The target is a Tannerella ATP synthase F1 complex delta/epsilon subunit N-terminal domain-containing protein.

Target sequence: MLKIRMISPSGIVYQGECSRIVFPGEVGRFEVLPKHAPIISSLVEGEIECYVASGGEARRIAIRSGFVEVKADRITACVEI

Starting antibody Fv, numbered sequentially along each chain: VH: QVQLVQSGAEVKKPGSSVKVSCKASGGSFSDMLISWVRQAPGQGLEWMGWILVVFDETNYAQKFQGRVIITADESSNTAYMELNSLKSEDTAVYYCAKQGQYYPYMPGMSPEDLIEIWGQGTMVTVSS VL: DIVLTQTPLSLPVSLGDQASISCRSSQSVDPRNLNDLLHWYLQKPGQSPKLLIYKISNRASGVPDRFSGSGSGTDFTLKISRVEAEDLGVYFCSQVVILKSITFGAGTKLELK

In silico complex, binder last:
């Protein structure tokens, strides 16, 4: 499982586990799964698709911009909503 | 459906420590935010601290900073609260509670995501 | 440190009465700060507290519509339109700053005259 902390200037967007997550990167959308290689990426306007550990449908978070760090199945995302 | 079952009542001497357990069943324990709240006989509710299990992250009320240790064991789905240097004024019922996790920027959050579950309480009596 | 002041501390009623309980906070609940929440709980004798109203005015699952919450800034009110026997107990307001602190008021005991 991935462990995510997603924050914004206005507060915490989400903290918890997810099975996979898709980010709107500058060169295109990219998917993060467990055991993903380390990455730091800027994010553009678009939607983050978060697949929560309980299964079911993606939760979609609209963002204006941001950046994300992925390392050792931990994800820290700072976003402007 | 989430349930929280706490360990049994304890009688302690002043100066000793107590460690109360809170076993979760149902739901995803790693995603839980577990608070500990106590209530002295005939008194109100007093928040002691919380643990966010996924990050093993704790925060303690100022009054208890330095005396309380809150931990979680994901292998047993159990949270613990340890209170050290007990005094007679620490005589109380100790509750664990799974807090409703409200993330207002996360779409799909519903009143059910705010569902809060309390354990049955553990009486701790501190007497000579 | 947030302080919540509840009034009254004891509220004697007859069944069928309207009841009103006040909670005043030392720290304003800003509606633009979505991490700063005001809740109401009911604790019946011998039981754990139970969430009644969350985010000022939203009834928790299974809570009858005779319960309503209102308020803004530092002043909040819980109303019961027609008190029933099952409503007796101690009511607490609580201010939650998400992932920071939780504060409880001293409680208001709703009891029969």
């Amino acid at each position: 499982m991935l462990k995510i902390r997603m924050i914004s200037p206005s507060g915490i967007v989400y903290q918890g586990e997810c099975s996979r997550i898709v980010f709107p990167g500058e060169v295109g959308r990219f998917e993060v799964l467990p055991k993903h290689a380390p990455i730091i990426s800027s994010l553009v306007e678009g939607e983050i698709e978060c697949y929560v550990a309980s299964g079911g449908e993606a939760r979609r978070i609209a963002i204006r911009s941001g950046f994300v760090e992925v390392k050792a199945d931990r994800i820290t995302a700072c976003v402007e909503i | 459906q989430v349930q929280l079952v706490q360990s049994g009542a304890e009688v302690k001497k002043p100066g000793s420590s107590v460690k109360v357990s809170c076993k979760a069943s149902g739901g995803s324990f790693s995603d839980m935010l577990i608070s500990w709240v106590r209530q002295a006989p005939g008194q109100g509710l007093e928040w002691m601290g919380w643990i966010l299990v996924v990050f093993d992250e704790t925060n303690y009320a100022q009054k208890f900073q330095g005396r309380v240790i809150i931990t979680a064991d994901e292998s047993s789905n159990t949270a613990y609260m340890e209170l050290n240097s007990l005094k007679s004024e620490d005589t109380a019922v100790y509750y664990c509670a799974k807090q409703g996790q409200y993330y207002p920027y996360m779409p799909g959050m519903s009143p059910e995501d705010l569902i809060e579950i309390w354990g049955q309480g553990t009486m701790v009596t501190v007497s000579s | 440190d947030i302080v919540l002041t509840q009034t009254p501390l004891s509220l004697p009623v007859s069944l069928g009465d309207q009841a009103s309980i006040s909670c005043r906070s030392s720290q304003s609940v800003d509606p633009r700060n979505l991490n700063d929440l005001l809740h109401w709980y009911l604790q019946k004798p011998g039981q754990s507290p139970k969430l009644l109203i969350y985010k000022i005015s939203n009834r928790a699952s299974g809570v009858p519509d005779r319960f309503s919450g209102s308020g803004s800034g530092t002043d909040f009110t819980l109303k019961i339109s027609r008190v029933e026997a099952e409503d007796l107990g101690v009511y607490f307001c609580s201010q939650v700053v998400i992932l920071k602190s939780i504060t409880f008021g001293a409680g208001t005991k709703l009891e029969l005259k």

Nothing here is measured: every structure and every effect on binding is a model's prediction.

VH Phe55 lies against target Lys3, Ile4 and Arg5, while VH Tyr103 covers target Ile12 through Gln15. Are proline in place of Phe55 and serine in place of Tyr103 bad news? Yes, predicted binding suffers badly, and no reliable pose emerges. Losing both rings probably strips away too much packing.

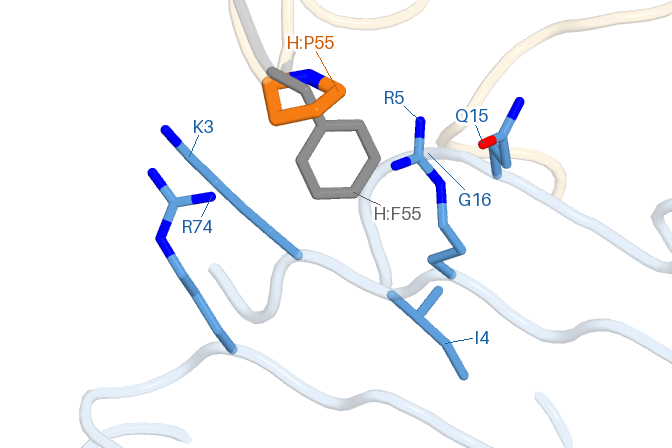
VH proline in place of Phe55, overlaid on the parent pose near target Lys3, Ile4 and Arg5 (old side chain gray, new orange, target blue). Dashes in these pictures mark polar contacts in a single prediction; only those that persist from model to model count as bonds in the text.

VH Asp31 hydrogen-bonds to target Glu17's backbone, and VH Leu52 touches target Gln15. With glutamate in place of Asp31 and isoleucine in place of Leu52, does binding stay the same? Yes, the prediction hardly moves, so the parent sequence stands. The longer Glu31 forms a salt bridge with target Arg59, but Ile52 only grazes Gln15 and VH Tyr103 loses its hydrogen bond there. Gains and losses may cancel.

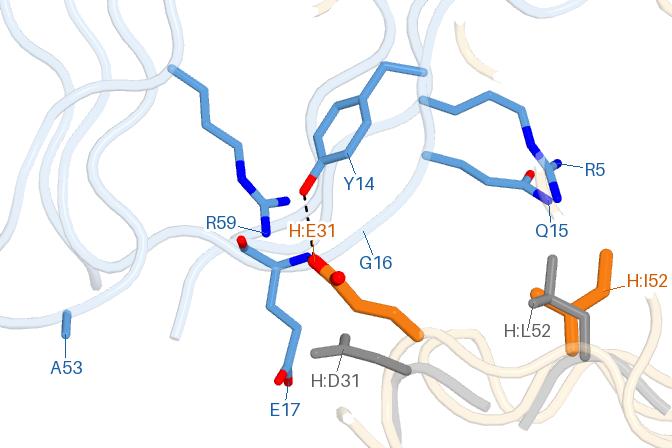
VH glutamate in place of Asp31 and isoleucine in place of Leu52, near target Gln15, Glu17 and Arg59.

VH Tyr105 rests on target Val13 and Ile81. Could aspartate in place of Tyr105, with glutamate in place of VH Phe55 beside target Lys3 and Arg5, boost binding? No, it likely falls sharply, and the model cannot place the antibody confidently. Charge seems a poor substitute for these rings, even near basic residues.

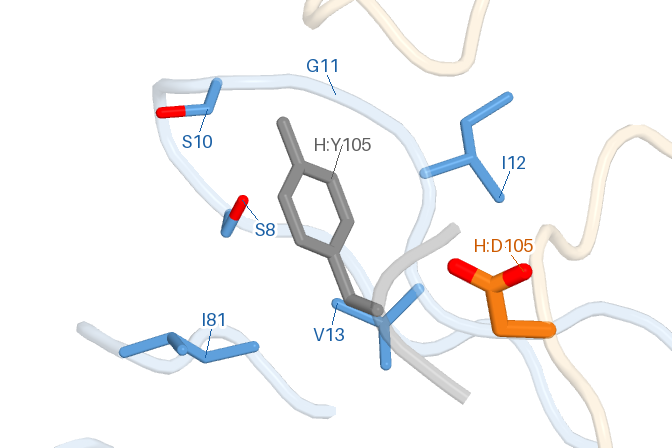
VH aspartate in place of Tyr105, overlaid on the parent pose near target Val13 and Ile81.

VH Met109 grazes target Arg59. What would you anticipate from serine in place of Met109, with valine in place of VH Phe55 and lysine in place of VH Tyr105? A steep predicted decline, with no dependable pose. Opposite charges at 105 now share an outcome, which hints that the missing rings matter more than charge.

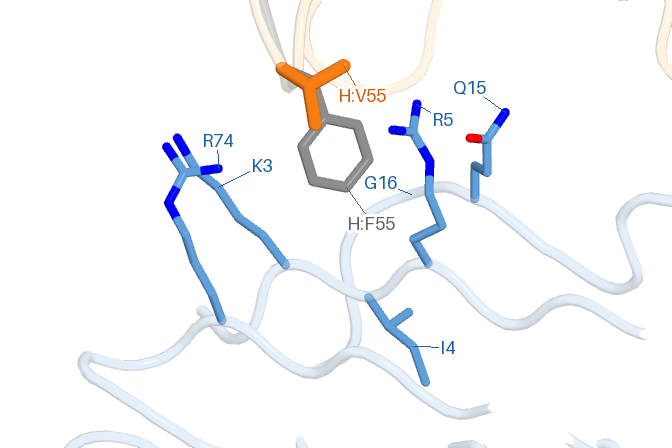
VH valine in place of Phe55, overlaid on the parent pose near target Lys3, Ile4 and Arg5.

VH Asp113 also brushes target Arg59. Does tyrosine in place of Asp113 spell trouble, together with serine in place of VH Asp31 and threonine in place of VH Phe55? Yes, computed binding is far worse and the pose uncertain. The recurring loss of Phe55 is suspicious, though no design isolates it.

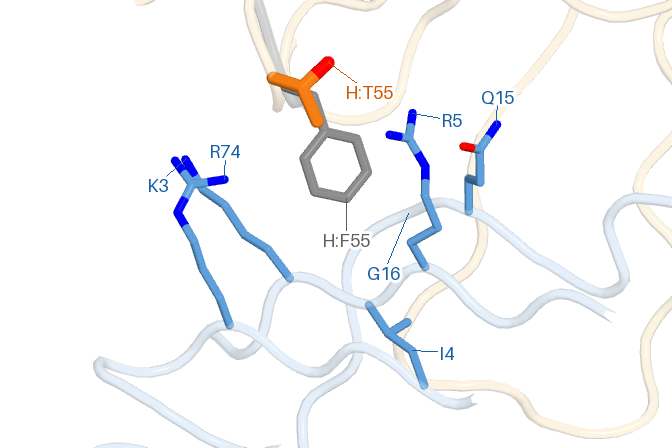
VH threonine in place of Phe55, overlaid on the parent pose near target Lys3, Ile4 and Arg5.

VH Glu57 forms a salt bridge with target Arg5. If VH carries tyrosine in place of Glu57, glutamate in place of Tyr103 and asparagine in place of Tyr105, does binding hold? No, it is predicted to plunge, leaving no trustworthy pose. Phe55 apparently cannot make up for the bridge and both original tyrosines.

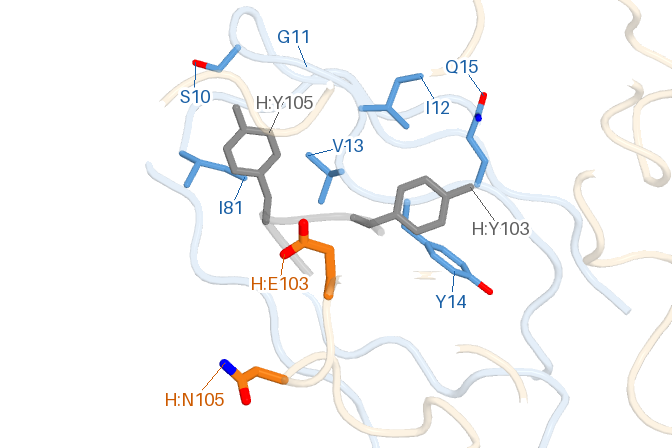
VH glutamate in place of Tyr103 and asparagine in place of Tyr105, overlaid on the parent pose near target Val13, Tyr14 and Ile81.

VH Pro107 leans on target Arg60. Could lysine in place of Pro107, with tyrosine in place of VH Met109 beside target Arg59, strengthen binding? Yes, predicted binding rises greatly, and this design becomes the parent sequence. Lys107 makes a backbone-to-backbone hydrogen bond with Arg60, plausibly using the amide hydrogen that proline lacks. Tyr109 settles against target Tyr14 and Arg59, and VH Asp113 gains a salt bridge to Arg59. Either mutation may contribute.

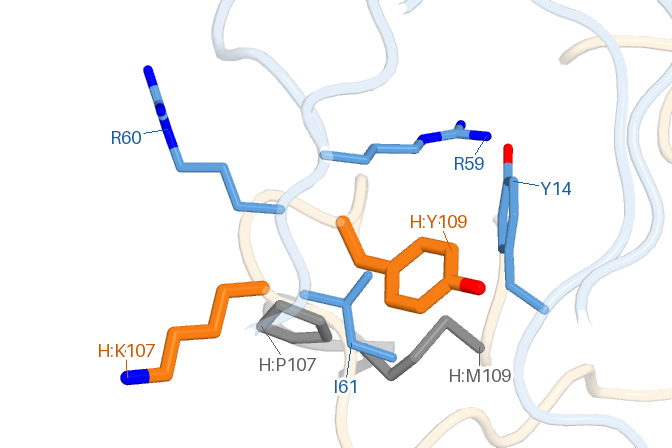
VH lysine in place of Pro107 and tyrosine in place of Met109, near target Tyr14, Arg59 and Arg60.

The backbones of VH Val54 and VL Leu34 hydrogen-bond to target Lys3 and Ser10, respectively. What do you expect from isoleucine in place of each, and of VH Phe55? A large predicted loss. VL Ile34 keeps its contacts, but the pose shifts: VH Ile55 moves to target Gly16 and Glu17, and the Lys3 bond and the salt bridge to target Arg5 vanish. The VH pair seems the likelier cause.

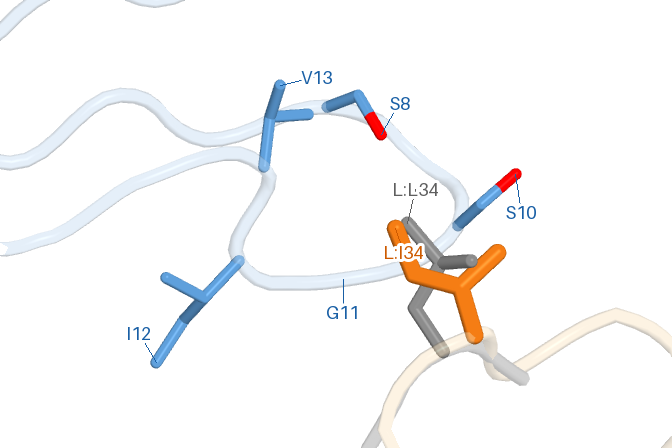
VL isoleucine in place of Leu34, near target Ser10, Gly11 and Val13.

VL Ile98 skims target Ile12. Is alanine in place of Ile98 harmful, paired with lysine in place of VH Leu52 against target Gln15? Yes, modelled binding weakens. Lys52 still meets Gln15, while Ala98 has no lasting contact. A positive charge near target Arg5 may be unwelcome.

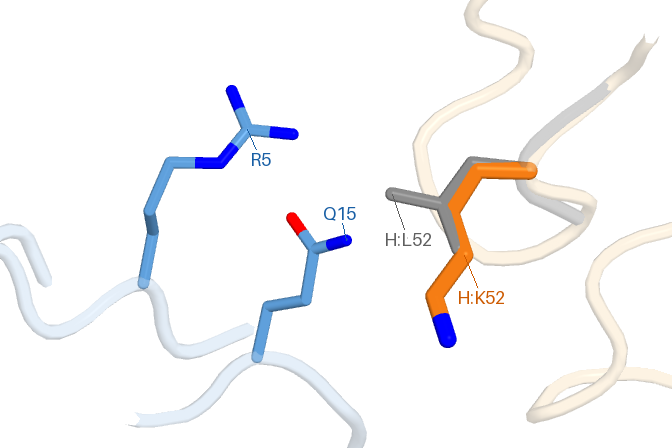
VH lysine in place of Leu52, near target Arg5 and Gln15.

VH Met106 nestles among target Tyr14, Arg59, Arg60 and Ile61. If glutamine in place of Met106 and serine in place of VH Leu52 are the only differences, is binding unchanged? No, it drops steeply in the prediction. Gln106 retains only Tyr14, and Ser52 scarcely reaches target Gln15. These polar replacements probably fill nonpolar space poorly.

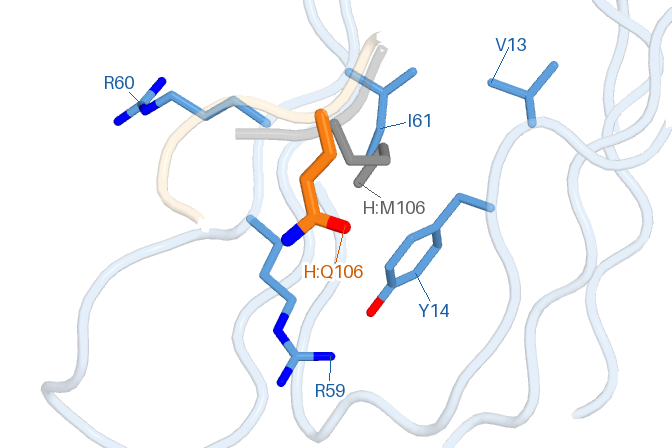
VH glutamine in place of Met106, near target Tyr14, Arg59, Arg60 and Ile61.

VH Tyr109 contacts target Tyr14 and Arg59, VL Arg32 grazes target Ser10, and VL Leu99 touches target Ile12. Could asparagine in place of Tyr109, tyrosine in place of Arg32 and glycine in place of Leu99 tighten binding? Yes, predicted binding improves, and all three enter the parent sequence. Yet Asn109 and Tyr32 only brush the target, and Gly99 makes no steady contact, so the contacts do not explain the gain.

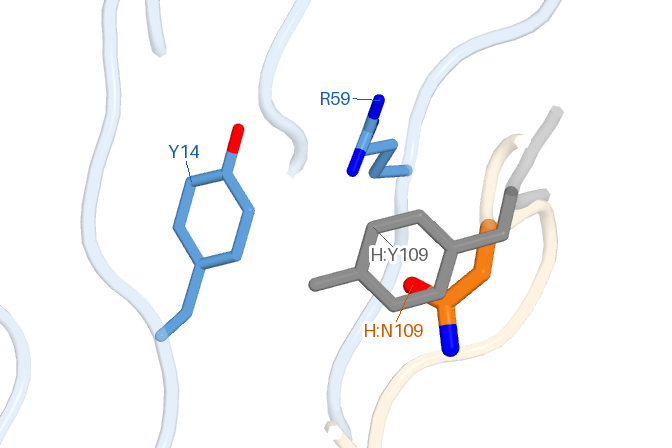
VH asparagine in place of Tyr109, near target Tyr14 and Arg59.

VH Asp113 pairs with target Arg59, which VH Ser110 grazes, and VL Tyr32 skims target Ser10. What follows from asparagine in place of Asp113, glutamine in place of Ser110 and arginine in place of Tyr32? A predicted decline. Neutral Asn113 gives up the salt bridge, a plausible cause, though Gln110 also loses contact and packing against target Arg60 and Ile61 thins.

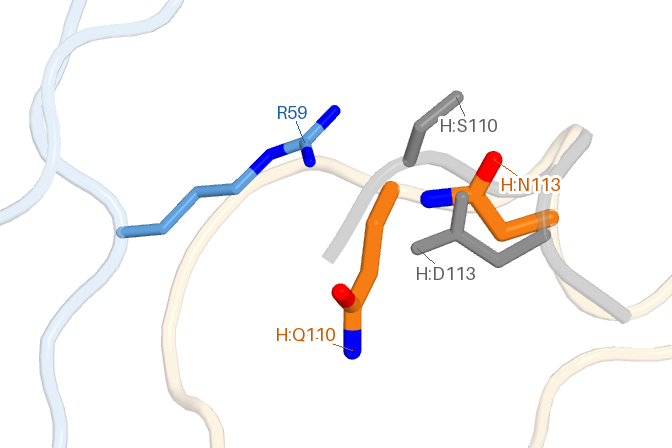
VH asparagine in place of Asp113 and glutamine in place of Ser110, near target Arg59.

VH Lys107 bonds to target Arg60, VH Leu52 meets target Gln15, and VL Asn33 brushes target Ser10. Do proline in place of Lys107, threonine in place of Leu52 and lysine in place of Asn33 hurt? Yes, computed binding suffers greatly. Thr52 and Lys33 touch only lightly, the backbone bond disappears, and VH Met106 leaves Arg60. Proline's missing amide hydrogen may be partly responsible.

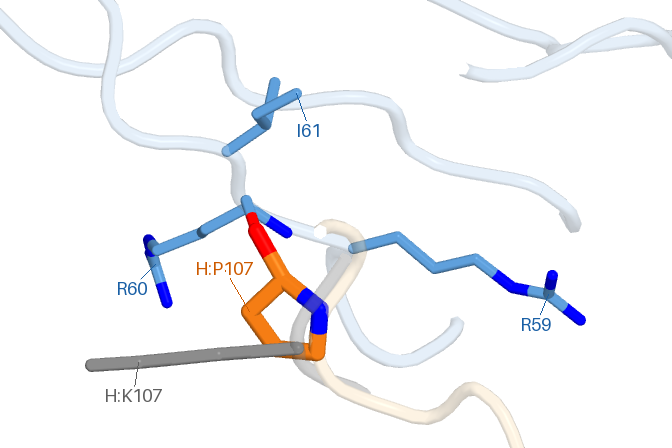
VH proline in place of Lys107, near target Arg59, Arg60 and Ile61.

VL Leu34 lies against target Ser10, Gly11 and Val13, and VL Asn35 hydrogen-bonds to target Ile12's backbone. With glutamine in place of Leu34 and phenylalanine in place of Asn35, does binding stay level? No, it is predicted to be much weaker. Phe35 spreads over target Ser10 through Val13, but Gln34 disengages and both positions lose their hydrogen bonds. The new packing apparently cannot compensate.

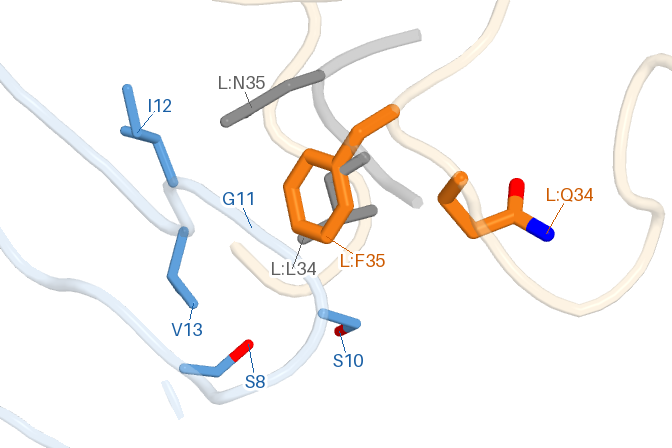
VL glutamine in place of Leu34 and phenylalanine in place of Asn35, near target Ser10 through Val13.

VH Gly108 skims target Ala58 and Arg59, beside VH Lys107's bond to target Arg60. Could glycine in place of Lys107 and serine in place of Gly108 help? No, expected binding falls sharply. The backbone bond survives, so it is not sufficient by itself. Ser108 loses contact and VH Met106 slips off Arg60, perhaps because moving the glycine alters the loop's preferred shape.

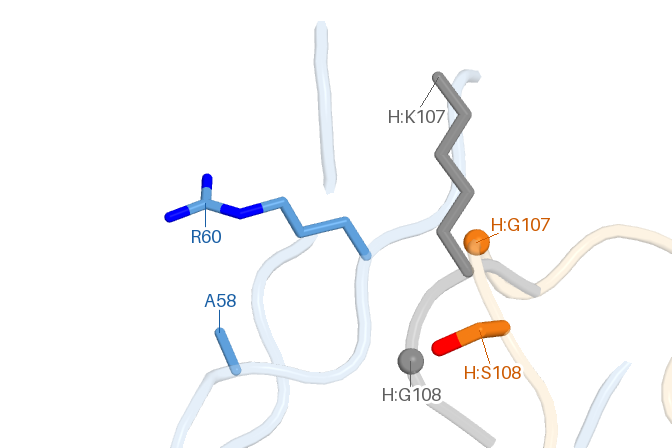
VH glycine in place of Lys107 and serine in place of Gly108, near target Ala58 and Arg60.

The best design has lysine in place of Pro107 and asparagine in place of Met109 in VH, with tyrosine in place of Arg32 and glycine in place of Leu99 in VL. Its interface is confidently modelled, and it is predicted to bind far better than the start.

Its sequence: VH: QVQLVQSGAEVKKPGSSVKVSCKASGGSFSDMLISWVRQAPGQGLEWMGWILVVFDETNYAQKFQGRVIITADESSNTAYMELNSLKSEDTAVYYCAKQGQYYPYMKGNSPEDLIEIWGQGTMVTVSS VL: DIVLTQTPLSLPVSLGDQASISCRSSQSVDPYNLNDLLHWYLQKPGQSPKLLIYKISNRASGVPDRFSGSGSGTDFTLKISRVEAEDLGVYFCSQVVIGKSITFGAGTKLELK

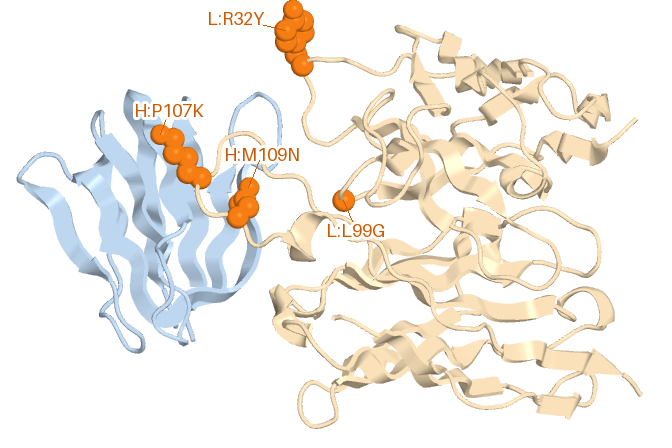
The final complex, target pale blue and binder pale orange, with side chains that differ from the start as orange spheres.

So what does this target want? Mutations come in groups here, so individual roles are inferred. In VH, the predictions favor aromatic rings at 55, 103 and 105, leucine at 52, and methionine at 106 reaching target Tyr14 and Ile61. They favor acidic VH residues at 57 and 113, facing target Arg5 and Arg59, and lysine at VH 107 bonding through its backbone to target Arg60, followed by glycine. In VL, they favor an aliphatic residue at 34 and asparagine at 35, holding the backbone of target Ser10 and Ile12. They disfavor proline or glycine at VH 107, the loss of either salt bridge, and small or polar replacements for VH Phe55, Tyr103, Tyr105 and Met106.